# Substitutions in an antibody Fv against single-stranded DNA-binding protein

The starting design was an antibody Fv docked on a helix and the adjoining strands of single-stranded DNA-binding protein from Gammaproteobacteria. All structures and outcomes here are a model's predictions, plausible but untested by experiment.

Target: MAQRGVNKVILIGTLGQDPEIRYIPNGGAVGRLSIATNESWRDKQTGQQKEQTEWHKVVLFGKLAEIASEYLRKGSQVGTVANSR

Starting design: VH: EVKLEESGGGLVQPGGSMKLSCAASGFTFSDYGMDWVRQSPEKGLEWVAEIESKSMGGATNYAESVKGRFTISRDDSRSVVYLQMNNLKPEDTGIYYCTGRRGRYWGQGTTLTVSS VL: DIVLTQSPASLAVSLGQRATISCRASESFLGSIFIPLNWFQQKAGQPPKFLIYAASNLASGVPARFSGSGSGTDFSLIIHPVEEDDTAVYFCQQLLTDHPTFGGGTKLEIK

Computed backbone of the complex, before any changes:
Amino acid sequence: MAQRGVNKVILIGTLGQDPEIRYIPNGGAVGRLSIATNESWRDKQTGQQKEQTEWHKVVLFGKLAEIASEYLRKGSQVGTVANSR
Amino acid sequence: EVKLEESGGGLVQPGGSMKLSCAASGFTFSDYGMDWVRQSPEKGLEWVAEIESKSMGGATNYAESVKGRFTISRDDSRSVVYLQMNNLKPEDTGIYYCTGRRGRYWGQGTTLTVSS
Amino acid sequence: DIVLTQSPASLAVSLGQRATISCRASESFLGSIFIPLNWFQQKAGQPPKFLIYAASNLASGVPARFSGSGSGTDFSLIIHPVEEDDTAVYFCQQLLTDHPTFGGGTKLEIK
Repeated sequence: MAQRGVNKVILIGTLGQDPEIRYIPNGGAVGRLSIATNESWRDKQTGQQKEQTEWHKVVLFGKLAEIASEYLRKGSQVGTVANSR
Repeated sequence: EVKLEESGGGLVQPGGSMKLSCAASGFTFSDYGMDWVRQSPEKGLEWVAEIESKSMGGATNYAESVKGRFTISRDDSRSVVYLQMNNLKPEDTGIYYCTGRRGRYWGQGTTLTVSS
Repeated sequence: DIVLTQSPASLAVSLGQRATISCRASESFLGSIFIPLNWFQQKAGQPPKFLIYAASNLASGVPARFSGSGSGTDFSLIIHPVEEDDTAVYFCQQLLTDHPTFGGGTKLEIK
């Protein structure tokens, strides 16, 4: 098994900024999250550790958007990847 | 320093009424929703009611076990949230906590006992 | 309503060891990037204290020996190393639906 293939098993997203929240005129909310995910692997040729960051925009609606804006901030973790410690 | 202080608990007979108050300070009360959560040895922690901030529409929501009997309200000018409880049942016995910011802030609780 | 089932109901752990507390939800959180599953600590005679939010994020002031993980229906609170001050009841909570619910609690004792 190549070390490159293993780096995609664990995906942890981190907010790059506080959530943006806007209120809809008829009530409710729309929240936007800017999420960074990192991948890392070891280069087989050099043995050096390599990293890559991807950015994702996620939109939440209603009560979930309001809850996200209450709890999350720059640096908060999001996503459903189980931690191995 | 955030402070939530409940009051109004006590002993009441089944079928009776009671009104709880929660005085809030140390944060911009009008910007945030407020909740009541109760605790008993038999059922543990149980969410009771919420009232949203004005910016979220001021909507109220209730647990099924209290819907139609309890009314949550707020007075933003006094930074107080209320819980009017009617037709009380023994099952309503417990410690009632006022919470802010979805459980980031909790008061000390006030005890309600519904017993003949 | 989403039922949260905690296990064990109680546990005793030696100082310095690991305590693991489980919370299982009756409905899956899969497909959600934001998981509104929280953990609270309640010491005798005190209100619950906010401990972990969004499954894995430590609340302000919470020591790094606390951690949370999980996805789908299965979530865990881990305390390592366990200290005397950790004697408490621990609760999970979900805010996914309009009707928040709590787990039944897990009592941690230091033996």

Binder residues carry H: (heavy chain) or L: (light chain), and target residues have no prefix. Numbering is sequential along each chain and follows no antibody scheme.

The heavy chain met the charged side of the helix, with salt bridges from H:E50 to K63, H:R102 to E66 and H:R101 to E70. The light chain covered the hydrophobic side. L:F34 lay among L60, L64, I67, A68 and L72, L:I33 reached the strands, and L:N38, L:F50, L:Y53 and L:L95 surrounded Y71. Each mutant was compared with the reference, the best design so far, which was initially this one.

## 1. H:S53N and H:R102Y

H:S53 in CDR-H2 had no stable target contact. H:R102 in CDR-H3 paired with E66 and touched I67 and Y71, but lay near the positive K63. The mutant outperformed the starting design in silico and became the reference.

Both new side chains hydrogen-bonded to E66, and H:Y102 lay along K63, E66, I67, E70 and Y71. Neutral donors may have satisfied E66 without repelling K63, though neither substitution was tested alone.

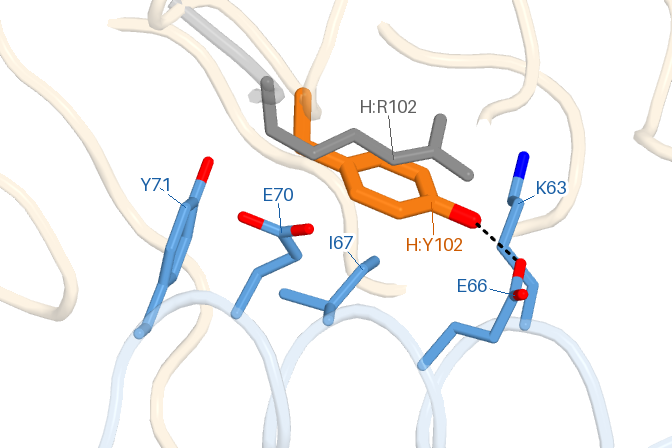
H:R102Y beside K63, E66, I67, E70 and Y71, with the old side chain gray, the new one orange and target residues blue. In every panel, a dashed line is a polar contact in that particular model; the discussion ignores those that don't recur across predictions.

## 2. H:Y102V and L:I33E

H:Y102 covered the helix, while L:I33 in CDR-L1 touched I35 and V58 and shared a backbone hydrogen bond with G79. The result was a large predicted loss.

The complex could not be modelled reliably. Valine lacks tyrosine's reach and hydroxyl, and glutamate would bring charge to a hydrophobic patch, so either could have been responsible.

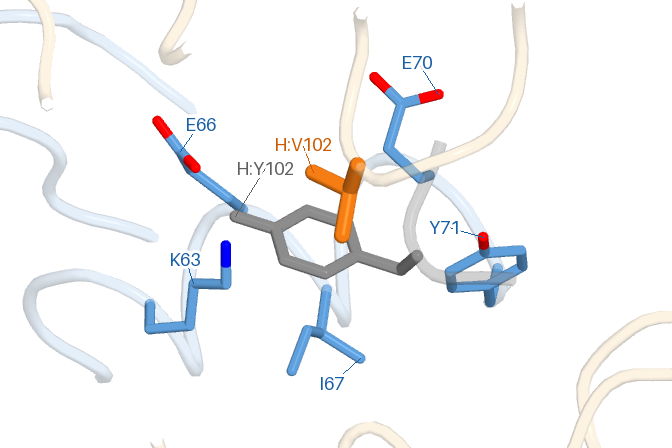
H:Y102V with K63, E66, I67, E70 and Y71.

## 3. H:Y102A and L:S32F

H:Y102 hydrogen-bonded to E66, whereas L:S32 in CDR-L1 only grazed G79 and T80. Replacing both was predicted to weaken binding greatly.

No dependable binding geometry emerged. Alanine probably gave up the ring's packing, and phenylalanine may have crowded the target loop.

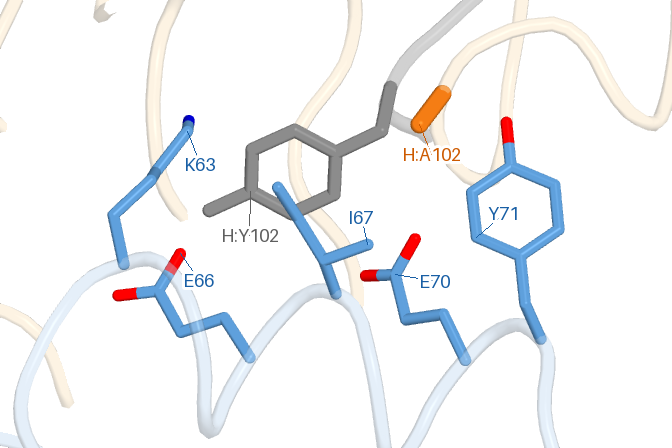
H:Y102A with K63, E66, I67, E70 and Y71.

## 4. L:S32T and L:I33M

L:S32 sat at the rim near G79 and T80, and L:I33 rested on I35 and V58. This mutant underperformed the reference in silico by a wide margin.

Its placement was too uncertain to assign contacts. Methionine is hydrophobic but long and flexible, so the strand surface may prefer a compact, branched side chain.

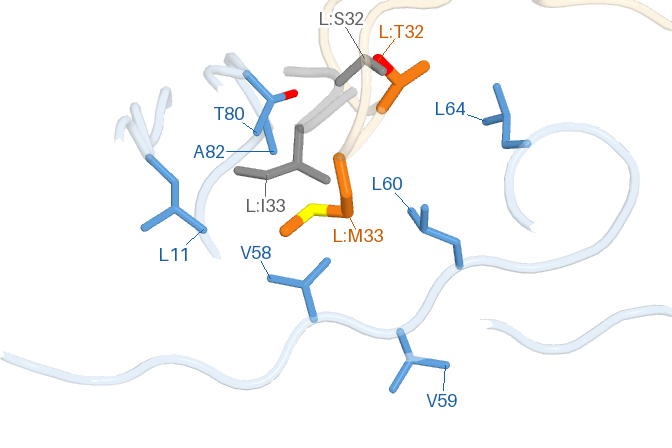
L:I33M and L:S32T with target residues including V58, L60, L64 and T80.

## 5. H:Y102M and L:D98Y

H:Y102 spanned the helix from K63 to Y71, and L:D98 in CDR-L3 brushed K63. A large predicted loss followed.

The model did not settle on a trustworthy complex. Methionine cannot reproduce the hydroxyl's bond to E66, and removing an acid near K63 may have added to the cost.

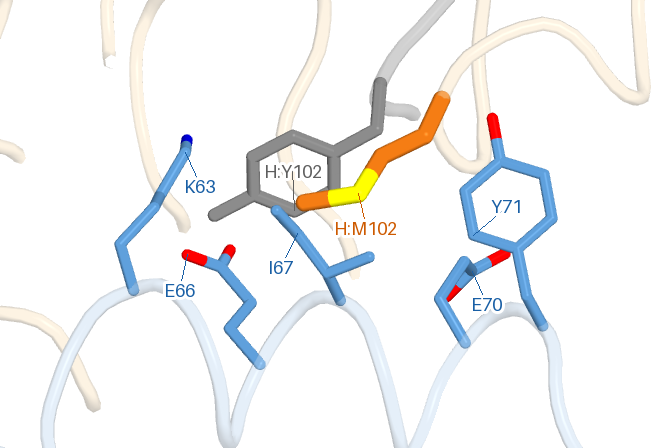
H:Y102M with K63, E66, I67, E70 and Y71.

## 6. H:R104K and L:F34M

H:R104 in CDR-H3 held both the side chain and backbone of E70, and L:F34 contacted L64, I67, A68 and L72. Predicted binding was essentially unchanged, and the reference stayed.

H:K104 kept both bonds to E70, though it lay near the positive R73. L:M34 lost L64 but retained the rest of the patch. Each replacement apparently preserved the chemistry its site needed.

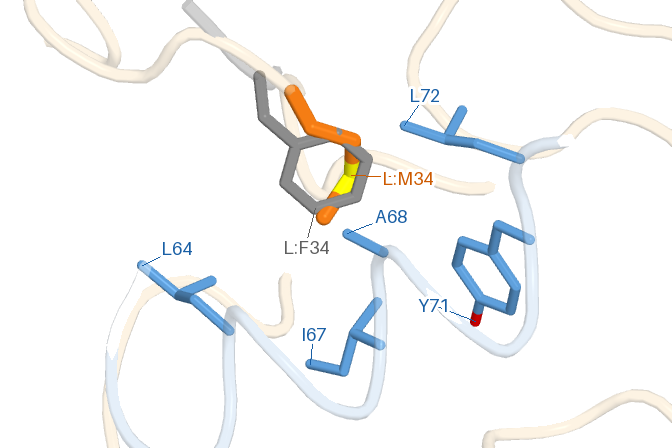
L:F34M with L64, I67, A68, Y71 and L72.

## 7. H:R104K and L:I33V

In the reference, H:R104 paired with E70, and L:I33 lay against I35, V58 and G79. The substitutions were predicted to strengthen binding, and both were carried forward.

H:K104 kept the bonds to E70 and added packing against it. L:V33 retained I35, V58 and the G79 backbone bond, and also touched V78. The smaller branched side chain may have fitted the strands better, but its share of the gain was not isolated.

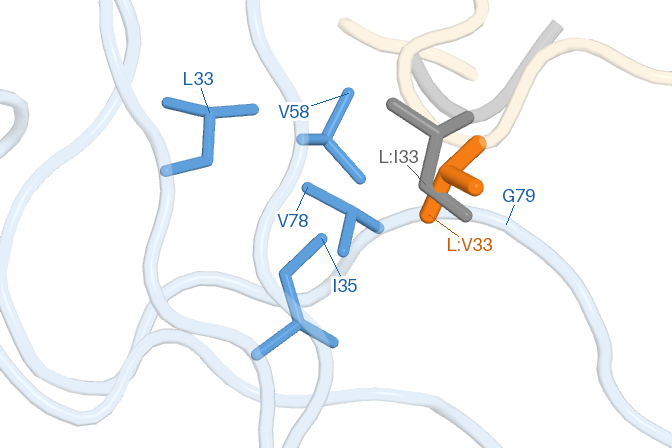
L:I33V with target residues L33, I35, V58, V78 and G79.

## 8. L:I35R and L:N38D

Within CDR-L1, L:I35 skimmed G79, while L:N38 packed against Y71 and hydrogen-bonded to it. The mutant heavily underperformed in silico.

L:R35 made only glancing contact with Q77 and G79, and L:D38 scarcely reached Y71. Heavy-chain hydrogen bonds to E66, E70 and Y71 were also lost. A charge in the largely hydrophobic surroundings of Y71 may have unsettled the interface.

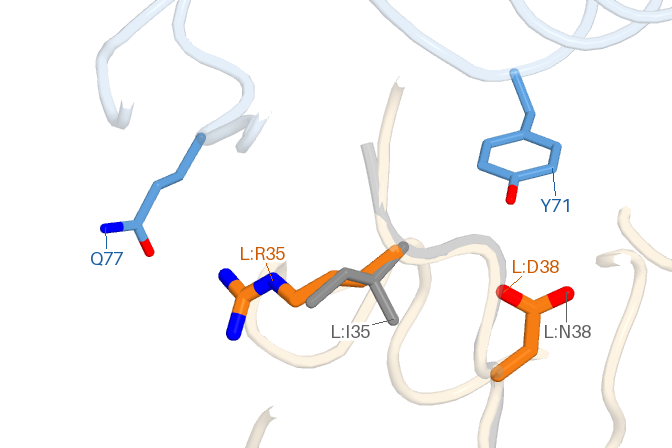
L:N38D and L:I35R with Y71 and Q77, the old binder superimposed on the new pose.

## 9. H:S55Y and L:N38D

H:S55 in CDR-H2 touched Y23, and L:N38 hydrogen-bonded to Y71. This pair was predicted to weaken binding.

Both new residues kept those contacts, but hydrogen bonds to E66 and the H:R101 salt bridge disappeared, and H:E52 lay near the like-charged E66. Both mutants containing L:N38D showed that repulsion, casting suspicion on the aspartate without isolating it.

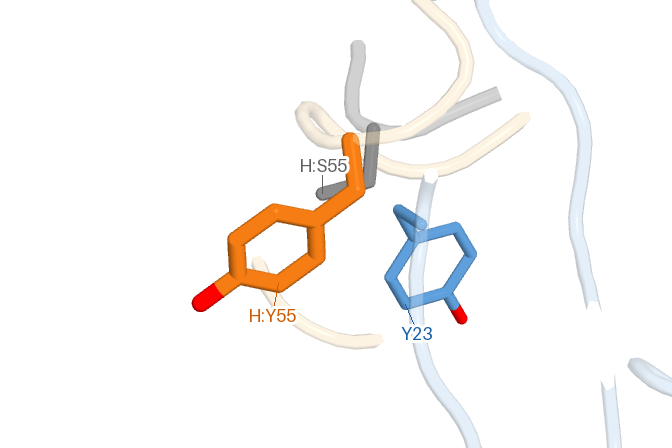
H:S55Y with Y23.

## 10. H:R101Y and L:N57S

H:R101 in CDR-H3 formed a salt bridge with E70, and L:N57 in CDR-L2 hydrogen-bonded to the Q77 backbone. The predicted loss was large.

Without a reliable model of the complex, the cause remained open. Tyrosine may have been poorly accommodated, or serine too short to reach Q77.

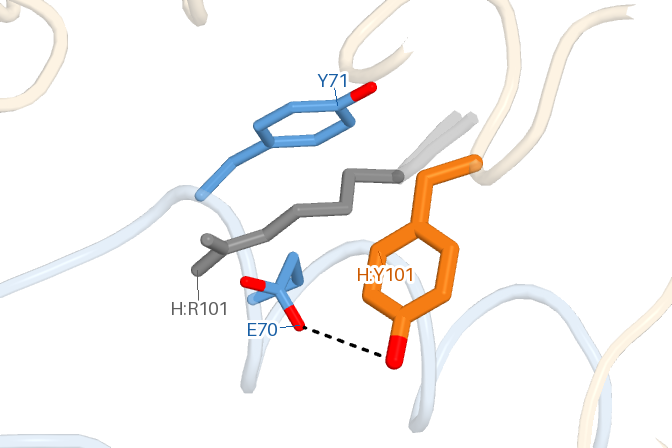
H:R101Y with E70 and Y71.

## 11. H:S55K and H:G103M

H:S55 rested on Y23, and H:G103 in CDR-H3 had no lasting target contact. The mutant gave a predicted gain and became the reference.

H:K55 kept Y23 and added a backbone-to-backbone hydrogen bond with G28. Elsewhere, H:K104 gained contact with Y71, and L:Y53 with L72 and S76. H:M103 made no steady contact, so any contribution was probably indirect, perhaps through loop shape.

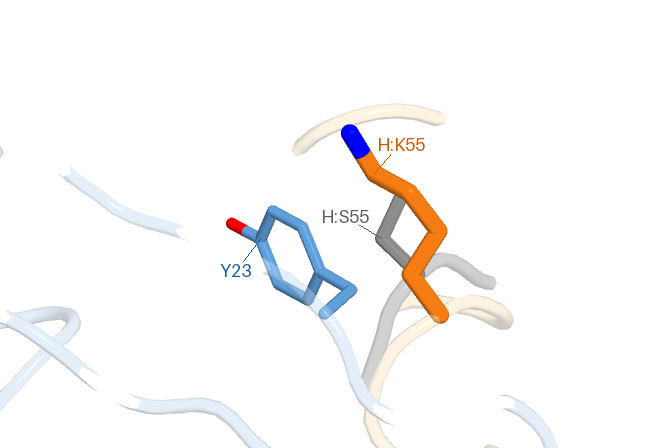
H:S55K with Y23.

## 12. H:Y32K and L:S32T

H:Y32 in CDR-H1 grazed E70, and L:S32 had no persistent contact. The mutant performed on a par with the reference in silico and was not kept.

H:K32 formed a salt bridge with E70, perhaps redundant beside those of H:R101 and H:K104. L:T32 brushed G79, T80 and V81. Its tolerance here suggested that L:I33M was the costlier change in mutant 4.

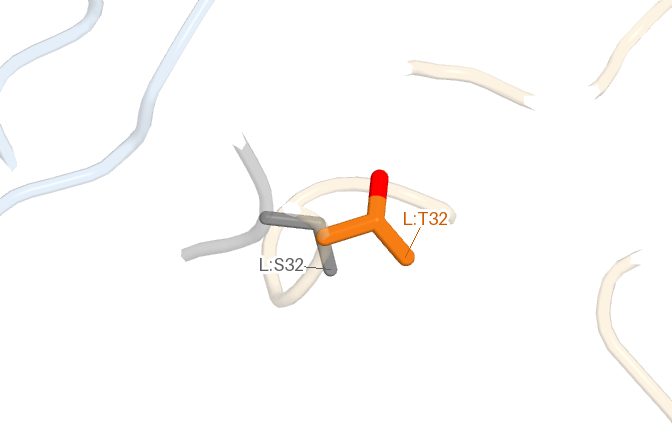
L:S32T, with no target residue near enough to draw.

## 13. H:R101G and L:H99T

H:R101 paired with E70, while L:H99 in CDR-L3 had no regular target partner. Predicted binding stayed about level, and the reference was retained.

H:G101 only skimmed E70 and Y71, L:T99 found no partner, and L:D98 lost its salt bridge to K63. The H:R101 bridge thus appeared dispensable, possibly because H:K104 still held E70.

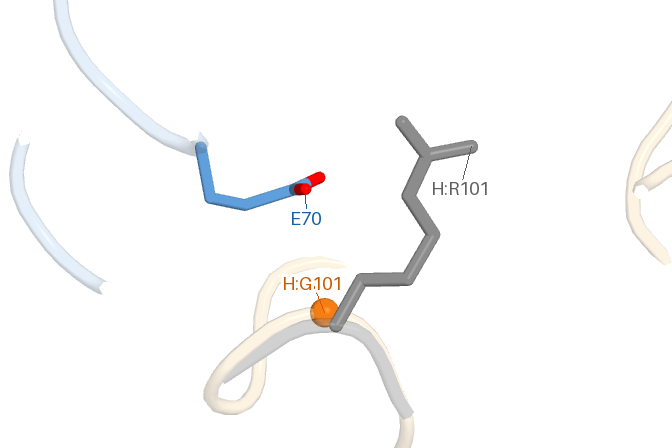
H:R101G with E70.

## 14. L:P36W and L:Y53V

L:P36 in CDR-L1 touched L64. The framework residue L:Y53 lay against Y71 and L72 and hydrogen-bonded to S76. Binding was predicted to weaken sharply.

L:W36 reached L64, I67, A68 and L72, but L:F34 lost L64, suggesting competition for the same patch. L:V53 kept only Y71, probably because it lacked tyrosine's length and hydroxyl.

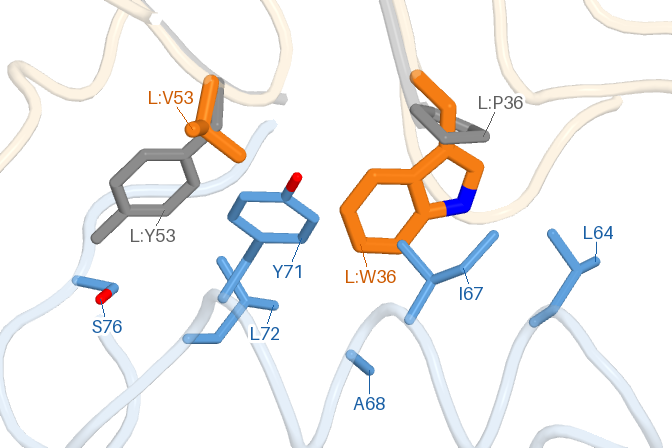
L:P36W and L:Y53V with L64, I67, A68, Y71, L72 and S76.

## 15. L:Y53I and L:N57Q

L:Y53 contacted Y71, L72 and S76, while L:N57 lay on S76 and Q77 and bonded to the Q77 backbone. The mutant underperformed in silico.

L:I53, like valine, touched only Y71. The longer L:Q57 bonded to S76 and the Y71 backbone instead of Q77, which apparently did not make up for the lost contacts.

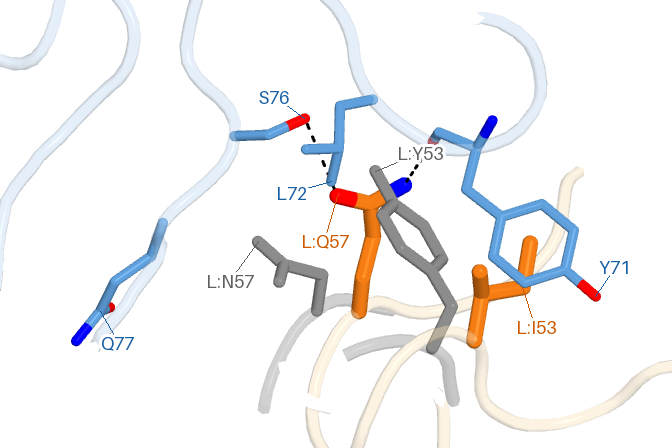
L:N57Q and L:Y53I with Y71, L72, S76 and Q77.

## The resulting design

Mutant 11 was the best overall, carrying H:S53N, H:S55K, H:R102Y, H:G103M, H:R104K and L:I33V. It far outperformed the starting design in silico, and its interface was predicted with moderate confidence.

Final design: VH: EVKLEESGGGLVQPGGSMKLSCAASGFTFSDYGMDWVRQSPEKGLEWVAEIENKKMGGATNYAESVKGRFTISRDDSRSVVYLQMNNLKPEDTGIYYCTGRYMKYWGQGTTLTVSS VL: DIVLTQSPASLAVSLGQRATISCRASESFLGSVFIPLNWFQQKAGQPPKFLIYAASNLASGVPARFSGSGSGTDFSLIIHPVEEDDTAVYFCQQLLTDHPTFGGGTKLEIK

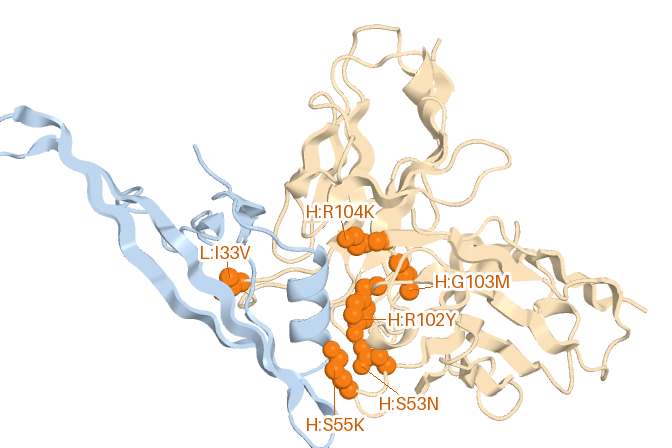
The whole final complex, with the target pale blue, the binder pale orange and side chains that differ from the start as orange spheres.

## What the predictions favored

On the charged side of the helix, the predictions favored neutral hydrogen-bond donors for E66 (H:N53 and H:Y102), a positive side chain for E70 (H:K104) and acids near K63 (H:E50 and L:D98). H:K55 and H:M56 extended the interface to Y23 and G28. Further salt bridges to E70 seemed to add little.

On the hydrophobic side, they favored a compact, branched residue at L:33 and phenylalanine or methionine at L:34. Y71 was best enclosed by neutral L:N38, aromatic L:F50 and L:Y53, and L:L95, with L:N57 holding the nearby Q77 backbone.

Predicted losses accompanied valine, alanine or methionine at H:102, glutamate or methionine at L:33, aspartate at L:38, tryptophan at L:36 and aliphatic residues at L:53. These are the changes to avoid, with the caution that each was made alongside a second substitution.